Biochemist: The target is adenosylcobinamide-phosphate guanylyltransferase from Eubacteriales: MTVLIIGGAYQGKRKVAENLYADLPRIENLHEIVRKMLKEDKDPLSLADTLCGHVITCDEIGCGIVPIDRADENWRETVGRLCCALAQKADAVVRVIAGVPQFIKGEQP

The starting design is a 67-residue minibinder: SLEDQIDVEEVVEKNPDFPKKVDKKESPIVGLNVFWEKDGERYLVWVVYDKKTKKLEADLIAKLVRN

Where do they meet?

Structural biologist: Three binder strands and a trailing loop cover a site built around the target's hydrophobic I27, I33, M37, L47 and L51, along with its polar K42, S46, T50 and H54. All structures and outcomes here come from making and comparing predictions, not from measurement.

Biochemist: The first round makes the binder mutation F35Y. What happens?

Structural biologist: It ranks far lower than the start. F35, on the first strand, rests against the target's T50, L51 and H54, while the tyrosine variant cannot be placed reliably. The added hydroxyl may be hard to fit or costly to bury.

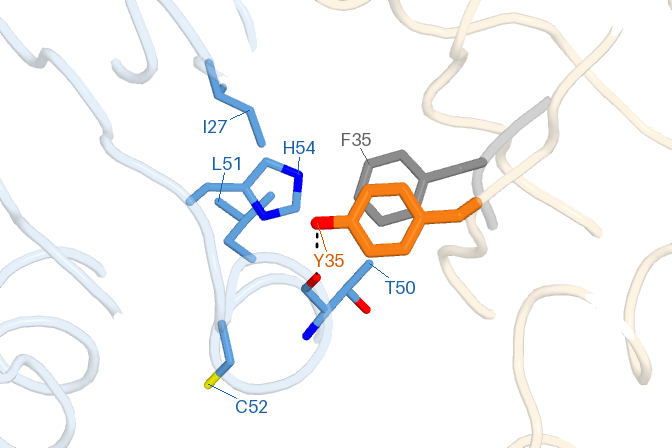
F35Y, with the old side chain in gray, the new one in orange and target residues including T50, L51 and H54 in blue. The close-ups each come from a single predicted structure, whose polar contacts are dashed; the description keeps to bonds found in a majority of the models.

Biochemist: What about N33Y, on the same strand?

Structural biologist: It underperforms the start in silico. N33 hydrogen-bonds to the target's S46 and touches L47 and T50. The variant has no dependable binding geometry, so crowding by the ring is only a guess.

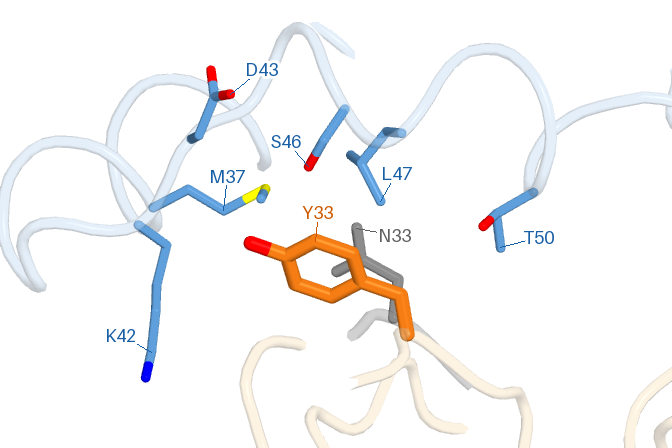
N33Y with target residues including S46, L47 and T50.

Biochemist: And D59G, on the third strand?

Structural biologist: The calculation disfavors it. D59 forms a salt bridge with the target's K42, and with glycine the binder's placement is uncertain. Losing the charge and loosening the strand could both contribute.

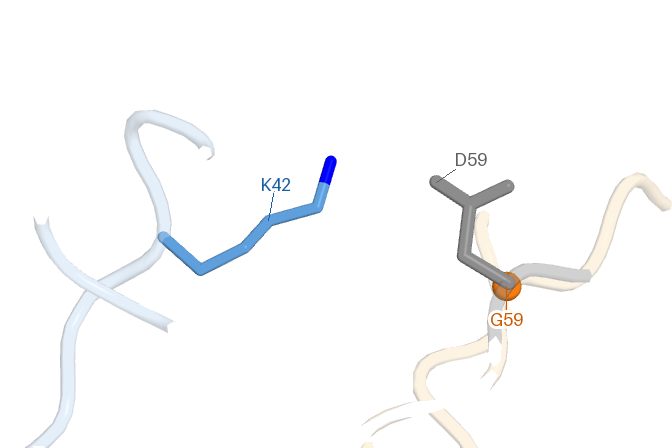
D59G beside the target's K42.

Biochemist: How does L64W fare in the trailing loop?

Structural biologist: It ranks lower than the start. L64 leans on the target's I27, but no trustworthy complex emerges with tryptophan. The indole may be too bulky here.

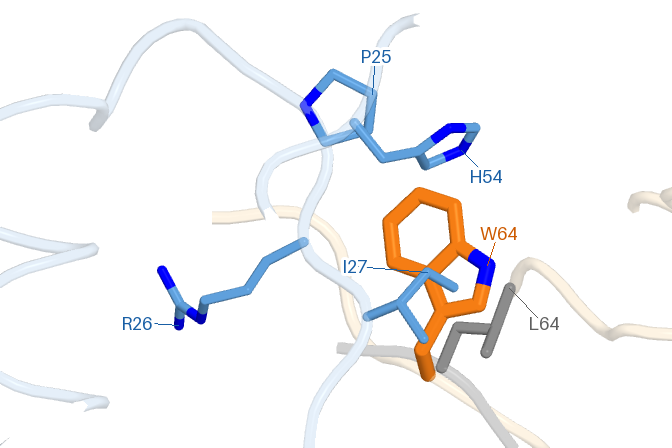
L64W with the target's P25, R26, I27 and H54.

Biochemist: What does A62P do?

Structural biologist: It is expected to reduce affinity sharply. A62, on the third strand, meets the target's I33, whereas the proline variant finds no convincing position. Proline lacks a backbone amide hydrogen and restricts backbone angles, which may disturb this stretch of strand.

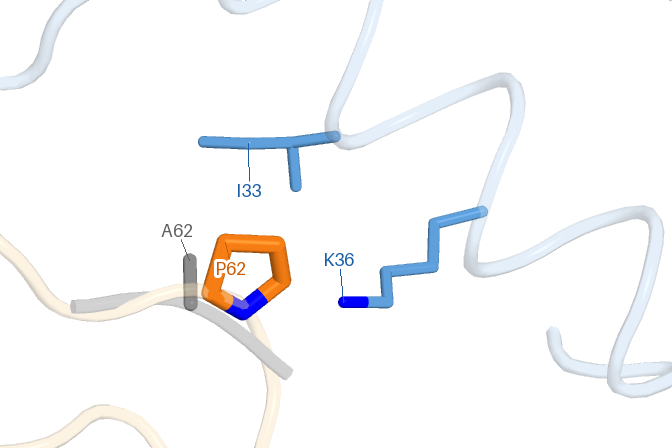
A62P near the target's I33 and K36.

Biochemist: And L44F, on the second strand?

Structural biologist: It is strongly disfavored by the calculation. L44 sits against the target's L47, and the phenylalanine's contacts cannot be assigned with confidence. Both side chains are hydrophobic, so size or shape is the likelier problem.

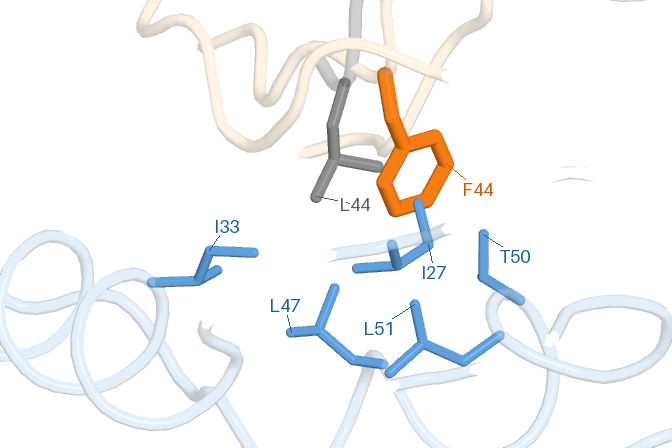
L44F among target residues including L47, T50 and L51.

Biochemist: Back at position 35, what comes of F35S?

Structural biologist: It ranks far lower, and the start remains the best design so far. The predicted arrangement is unreliable, but a small polar serine probably cannot cover the target's T50, L51 and H54 as phenylalanine does.

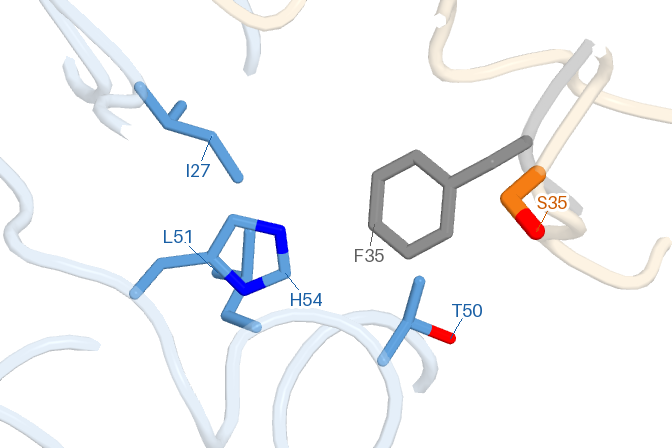
F35S with the target's I27, T50, L51 and H54.

Biochemist: The next round combines F35L and L64V. How does it compare?

Structural biologist: The pair outperforms the start by a wide margin in silico and becomes the best design so far. L35 keeps the target's T50 and H54 but gives up L51. V64 keeps the target's I27 and adds P25 and H54.

Elsewhere, the binder's L44 reaches the target's L51, I61 reaches the target's K42, and N33 gains a hydrogen bond to the target's D43 backbone. The binder's R42 stops packing against H54. Smaller hydrophobic side chains may let the surfaces settle together, though neither mutation can be credited alone.

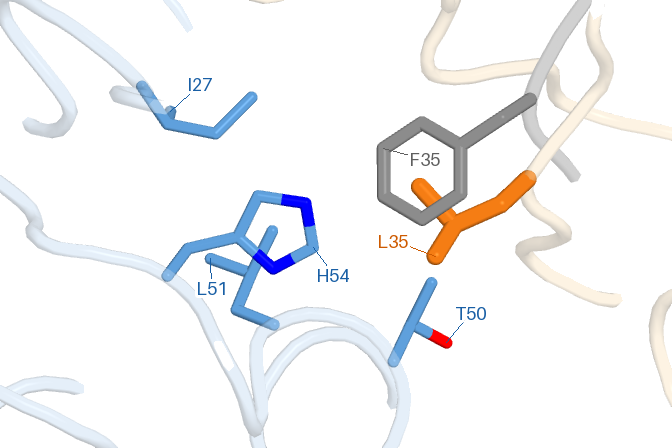
F35L with the target's I27, T50, L51 and H54.

Biochemist: With both carried forward, what does V64M do?

Structural biologist: A large drop in affinity is predicted. Methionine retains the target's I27 but loses P25 and H54, and the binder's L44 parts from the target's L51. Together with the tryptophan result, this suggests that a compact side chain fits here better than a long or bulky one.

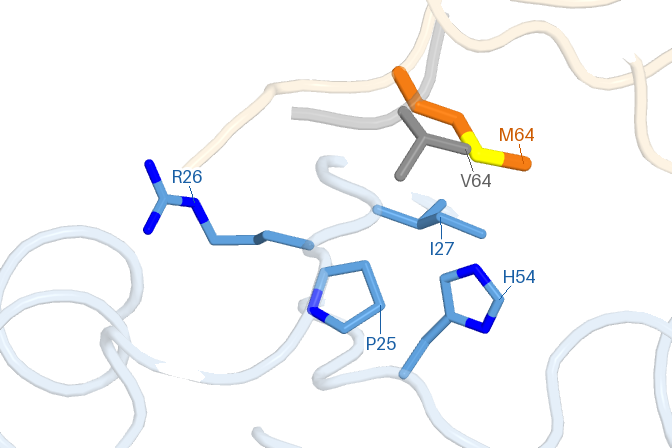
V64M beside the target's P25, R26, I27 and H54.

Biochemist: What about V34A, on the first strand?

Structural biologist: It ranks higher and is carried forward. Valine and alanine both only graze the target's T50, so the contact changes lie elsewhere. The binder's N33 gains hydrogen bonds to the target's T50 and S46 backbone, while losing its bond to the D43 backbone and the one from its own backbone to T50. The binder's L44 also loses the target's L51. Alanine may let the strand sit differently, but these exchanges do not clearly explain the gain.

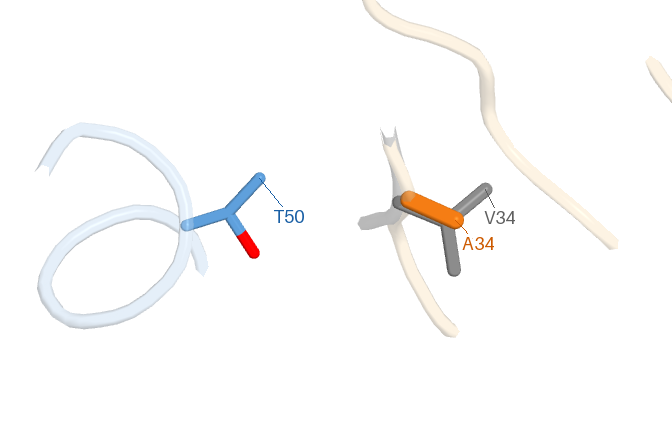
V34A near the target's T50.

Biochemist: On that background, how does A62W do?

Structural biologist: It underperforms the best design so far in silico. Tryptophan keeps alanine's contact with the target's I33, adds E32 and K36, and hydrogen-bonds to the E28 backbone. However, the binder's L35 loses the target's H54, and N33 trades its newly gained hydrogen bonds for one to the target's D43 backbone and packing against T50. A large residue may win local contacts while disturbing the fit farther away.

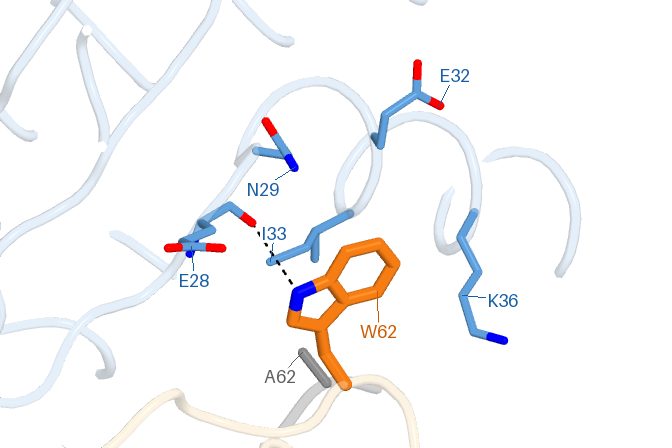
A62W with target residues including E28, E32, I33 and K36.

Biochemist: And W46Y together with V65S?

Structural biologist: The calculation strongly disfavors the pair. W46, on the second strand, lies against the target's M37, K42 and D43. Tyrosine keeps M37 and K42 but replaces the D43 packing with a hydrogen bond to its backbone. In the loop, S65 preserves valine's packing and backbone hydrogen bond with the target's R26 but loses E28. The binder's V64 also loses the target's H54, and the hydrogen bonds of N33 rearrange. Reduced coverage at either mutated position could be responsible.

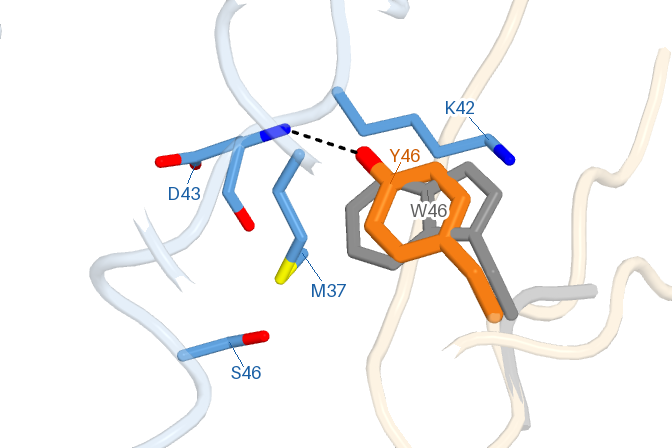
W46Y with the target's M37, K42, D43 and S46.

Biochemist: What does W46F do alone?

Structural biologist: It ranks far lower. Phenylalanine still meets the target's M37 and K42 but not D43. The binder's N33 again changes its hydrogen bonds, and its N67 loses the target's A22. This single mutation suggests that an aromatic ring is not enough, and that the breadth of the indole matters.

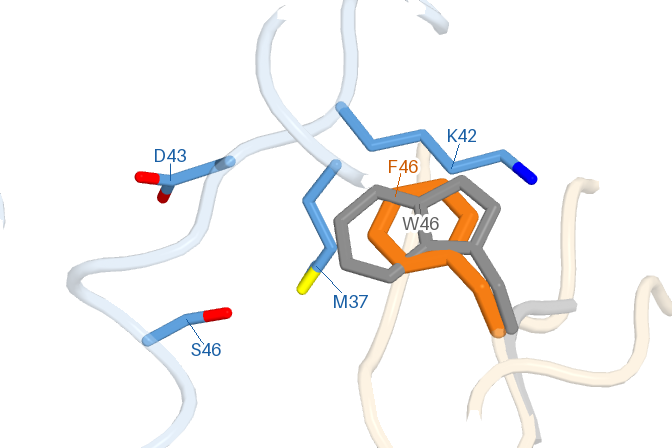
W46F with the target's M37, K42, D43 and S46.

Biochemist: How about N33S with L44W?

Structural biologist: Together they are expected to reduce affinity greatly. Beforehand, N33 hydrogen-bonds to the target's S46 and T50, and both binder residues touch its L47. Afterward, the complex is too uncertain to read. Crowding at position 44 would agree with L44F, but the serine may also contribute.

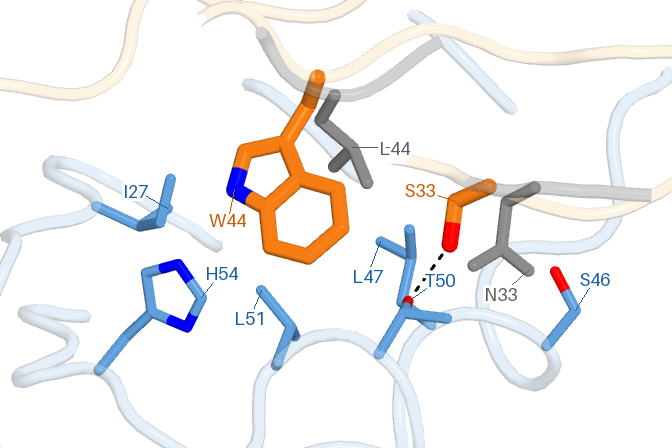
N33S and L44W with target residues including S46, L47, T50 and L51.

Biochemist: And N33Q by itself?

Structural biologist: It underperforms heavily in silico. Glutamine keeps asparagine's hydrogen bonds to the target's S46 and T50 and its contact with L47, and adds packing against S46 and T50. The binder's V64 does lose the target's H54, but the contacts do not readily explain so large a fall.

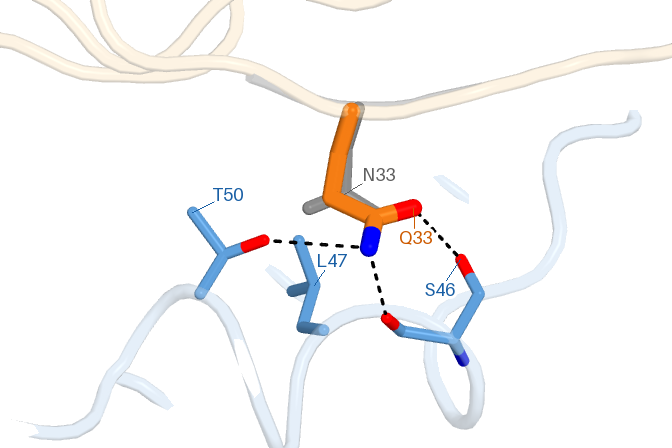
N33Q beside the target's S46, L47 and T50.

Biochemist: What happens with N33P?

Structural biologist: It is favored by the calculation and joins the best design so far. Proline gives up asparagine's hydrogen bonds and nestles against the target's S46, L47 and T50. Its compact, rigid ring may match this surface without the cost of stripping water from an amide. The contrast with A62P suggests that proline's effect in a strand depends on the exact position.

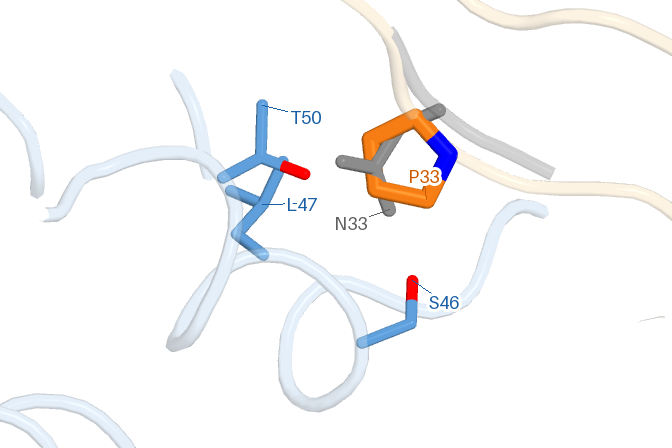
N33P beside the target's S46, L47 and T50.

Biochemist: With that proline in place, what about L35Q plus V64M?

Structural biologist: That variant ranks far lower. Q35 hydrogen-bonds to the target's T50 backbone but loses leucine's packing against T50 and H54. M64 touches the target's I27 and H54 but misses P25. V64M is already disfavored alone on an earlier background, so glutamine's share is unclear.

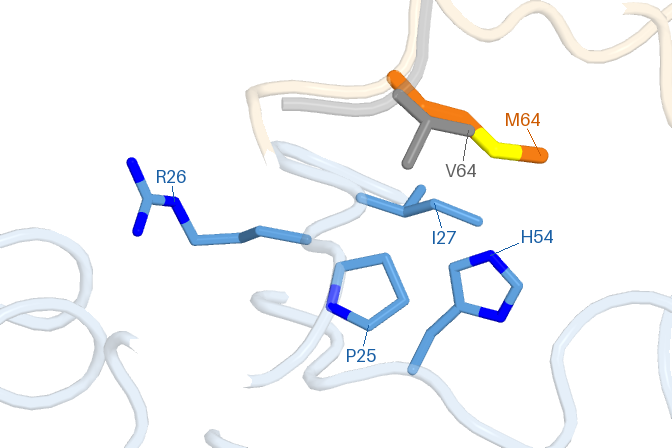
V64M with the target's P25, R26, I27 and H54.

Biochemist: And K21L with A62V?

Structural biologist: The ranking is about the same, and neither is kept. K21, on the binder's second helix, only brushes the target's D49 and T50, and leucine makes no lasting contact. V62 meets the target's I33 as alanine does, so a modest increase in size seems tolerated.

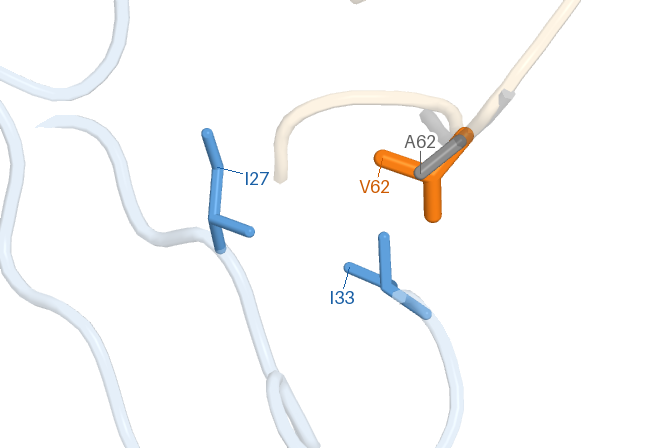
A62V near the target's I27 and I33.

Biochemist: What does K21A do?

Structural biologist: Predicted affinity is essentially unchanged, so the lysine stays. Alanine has no persistent contact with the target, which suggests that lysine's glancing approach to D49 and T50 contributes little.

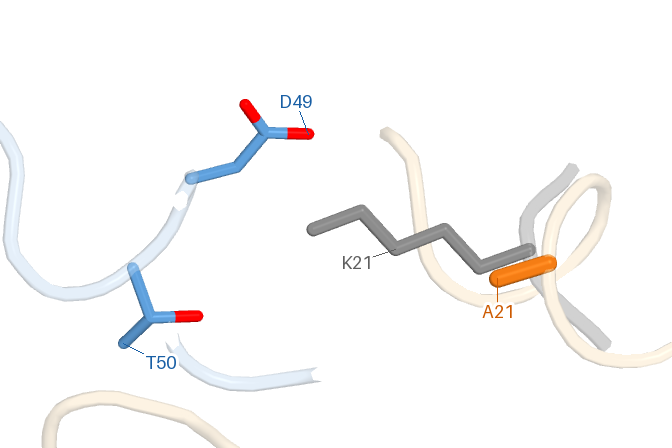
K21A with the target's D49 and T50.

Biochemist: Which design ranks highest overall?

Structural biologist: The one carrying N33P, V34A, F35L and L64V, which ranks far above the start and has a confidently predicted interface. Its sequence is: SLEDQIDVEEVVEKNPDFPKKVDKKESPIVGLPALWEKDGERYLVWVVYDKKTKKLEADLIAKVVRN

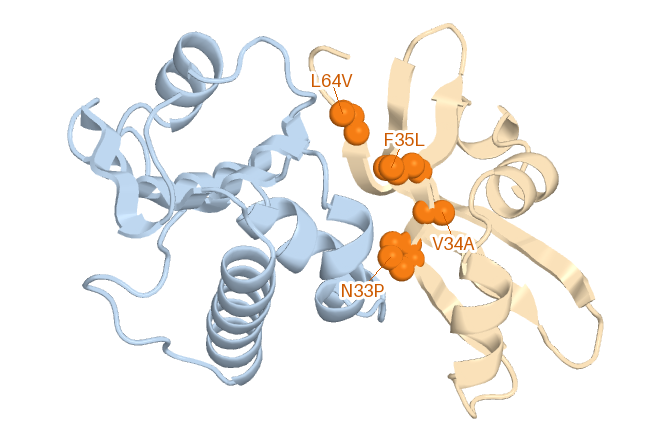
The whole final complex, with the target in pale blue, the binder in pale orange and the side chains that differ from the start as orange spheres.

Biochemist: So what does this target want from a binder?

Structural biologist: The predictions favor compact nonpolar side chains over much of the site: proline at binder position 33 against the target's S46, L47 and T50, leucine at 35 against T50 and H54, leucine at 44 against L47, and valine at 64 against P25, I27 and H54. The gain from L35 and V64 is established only as a pair. Alanine is preferred to valine at 34, and alanine or valine suits 62, facing the target's I33.

They also favor a broad tryptophan at 46, across the target's M37, K42 and D43, and an aspartate at 59 to pair with K42. Modelled hydrogen bonds link the binder's R42 to the target's H54, its L60 backbone to the target's K36, and its V65 backbone to that of the target's R26, though no round isolates their value.

The predictions argue against tyrosine or glutamine at 33, tyrosine or serine at 35, aromatic bulk at 44, a smaller ring at 46, glycine at 59, proline or tryptophan at 62, and long or bulky residues at 64. On this surface, they appear to reward a matching shape more than extra hydrogen bonds or contacts.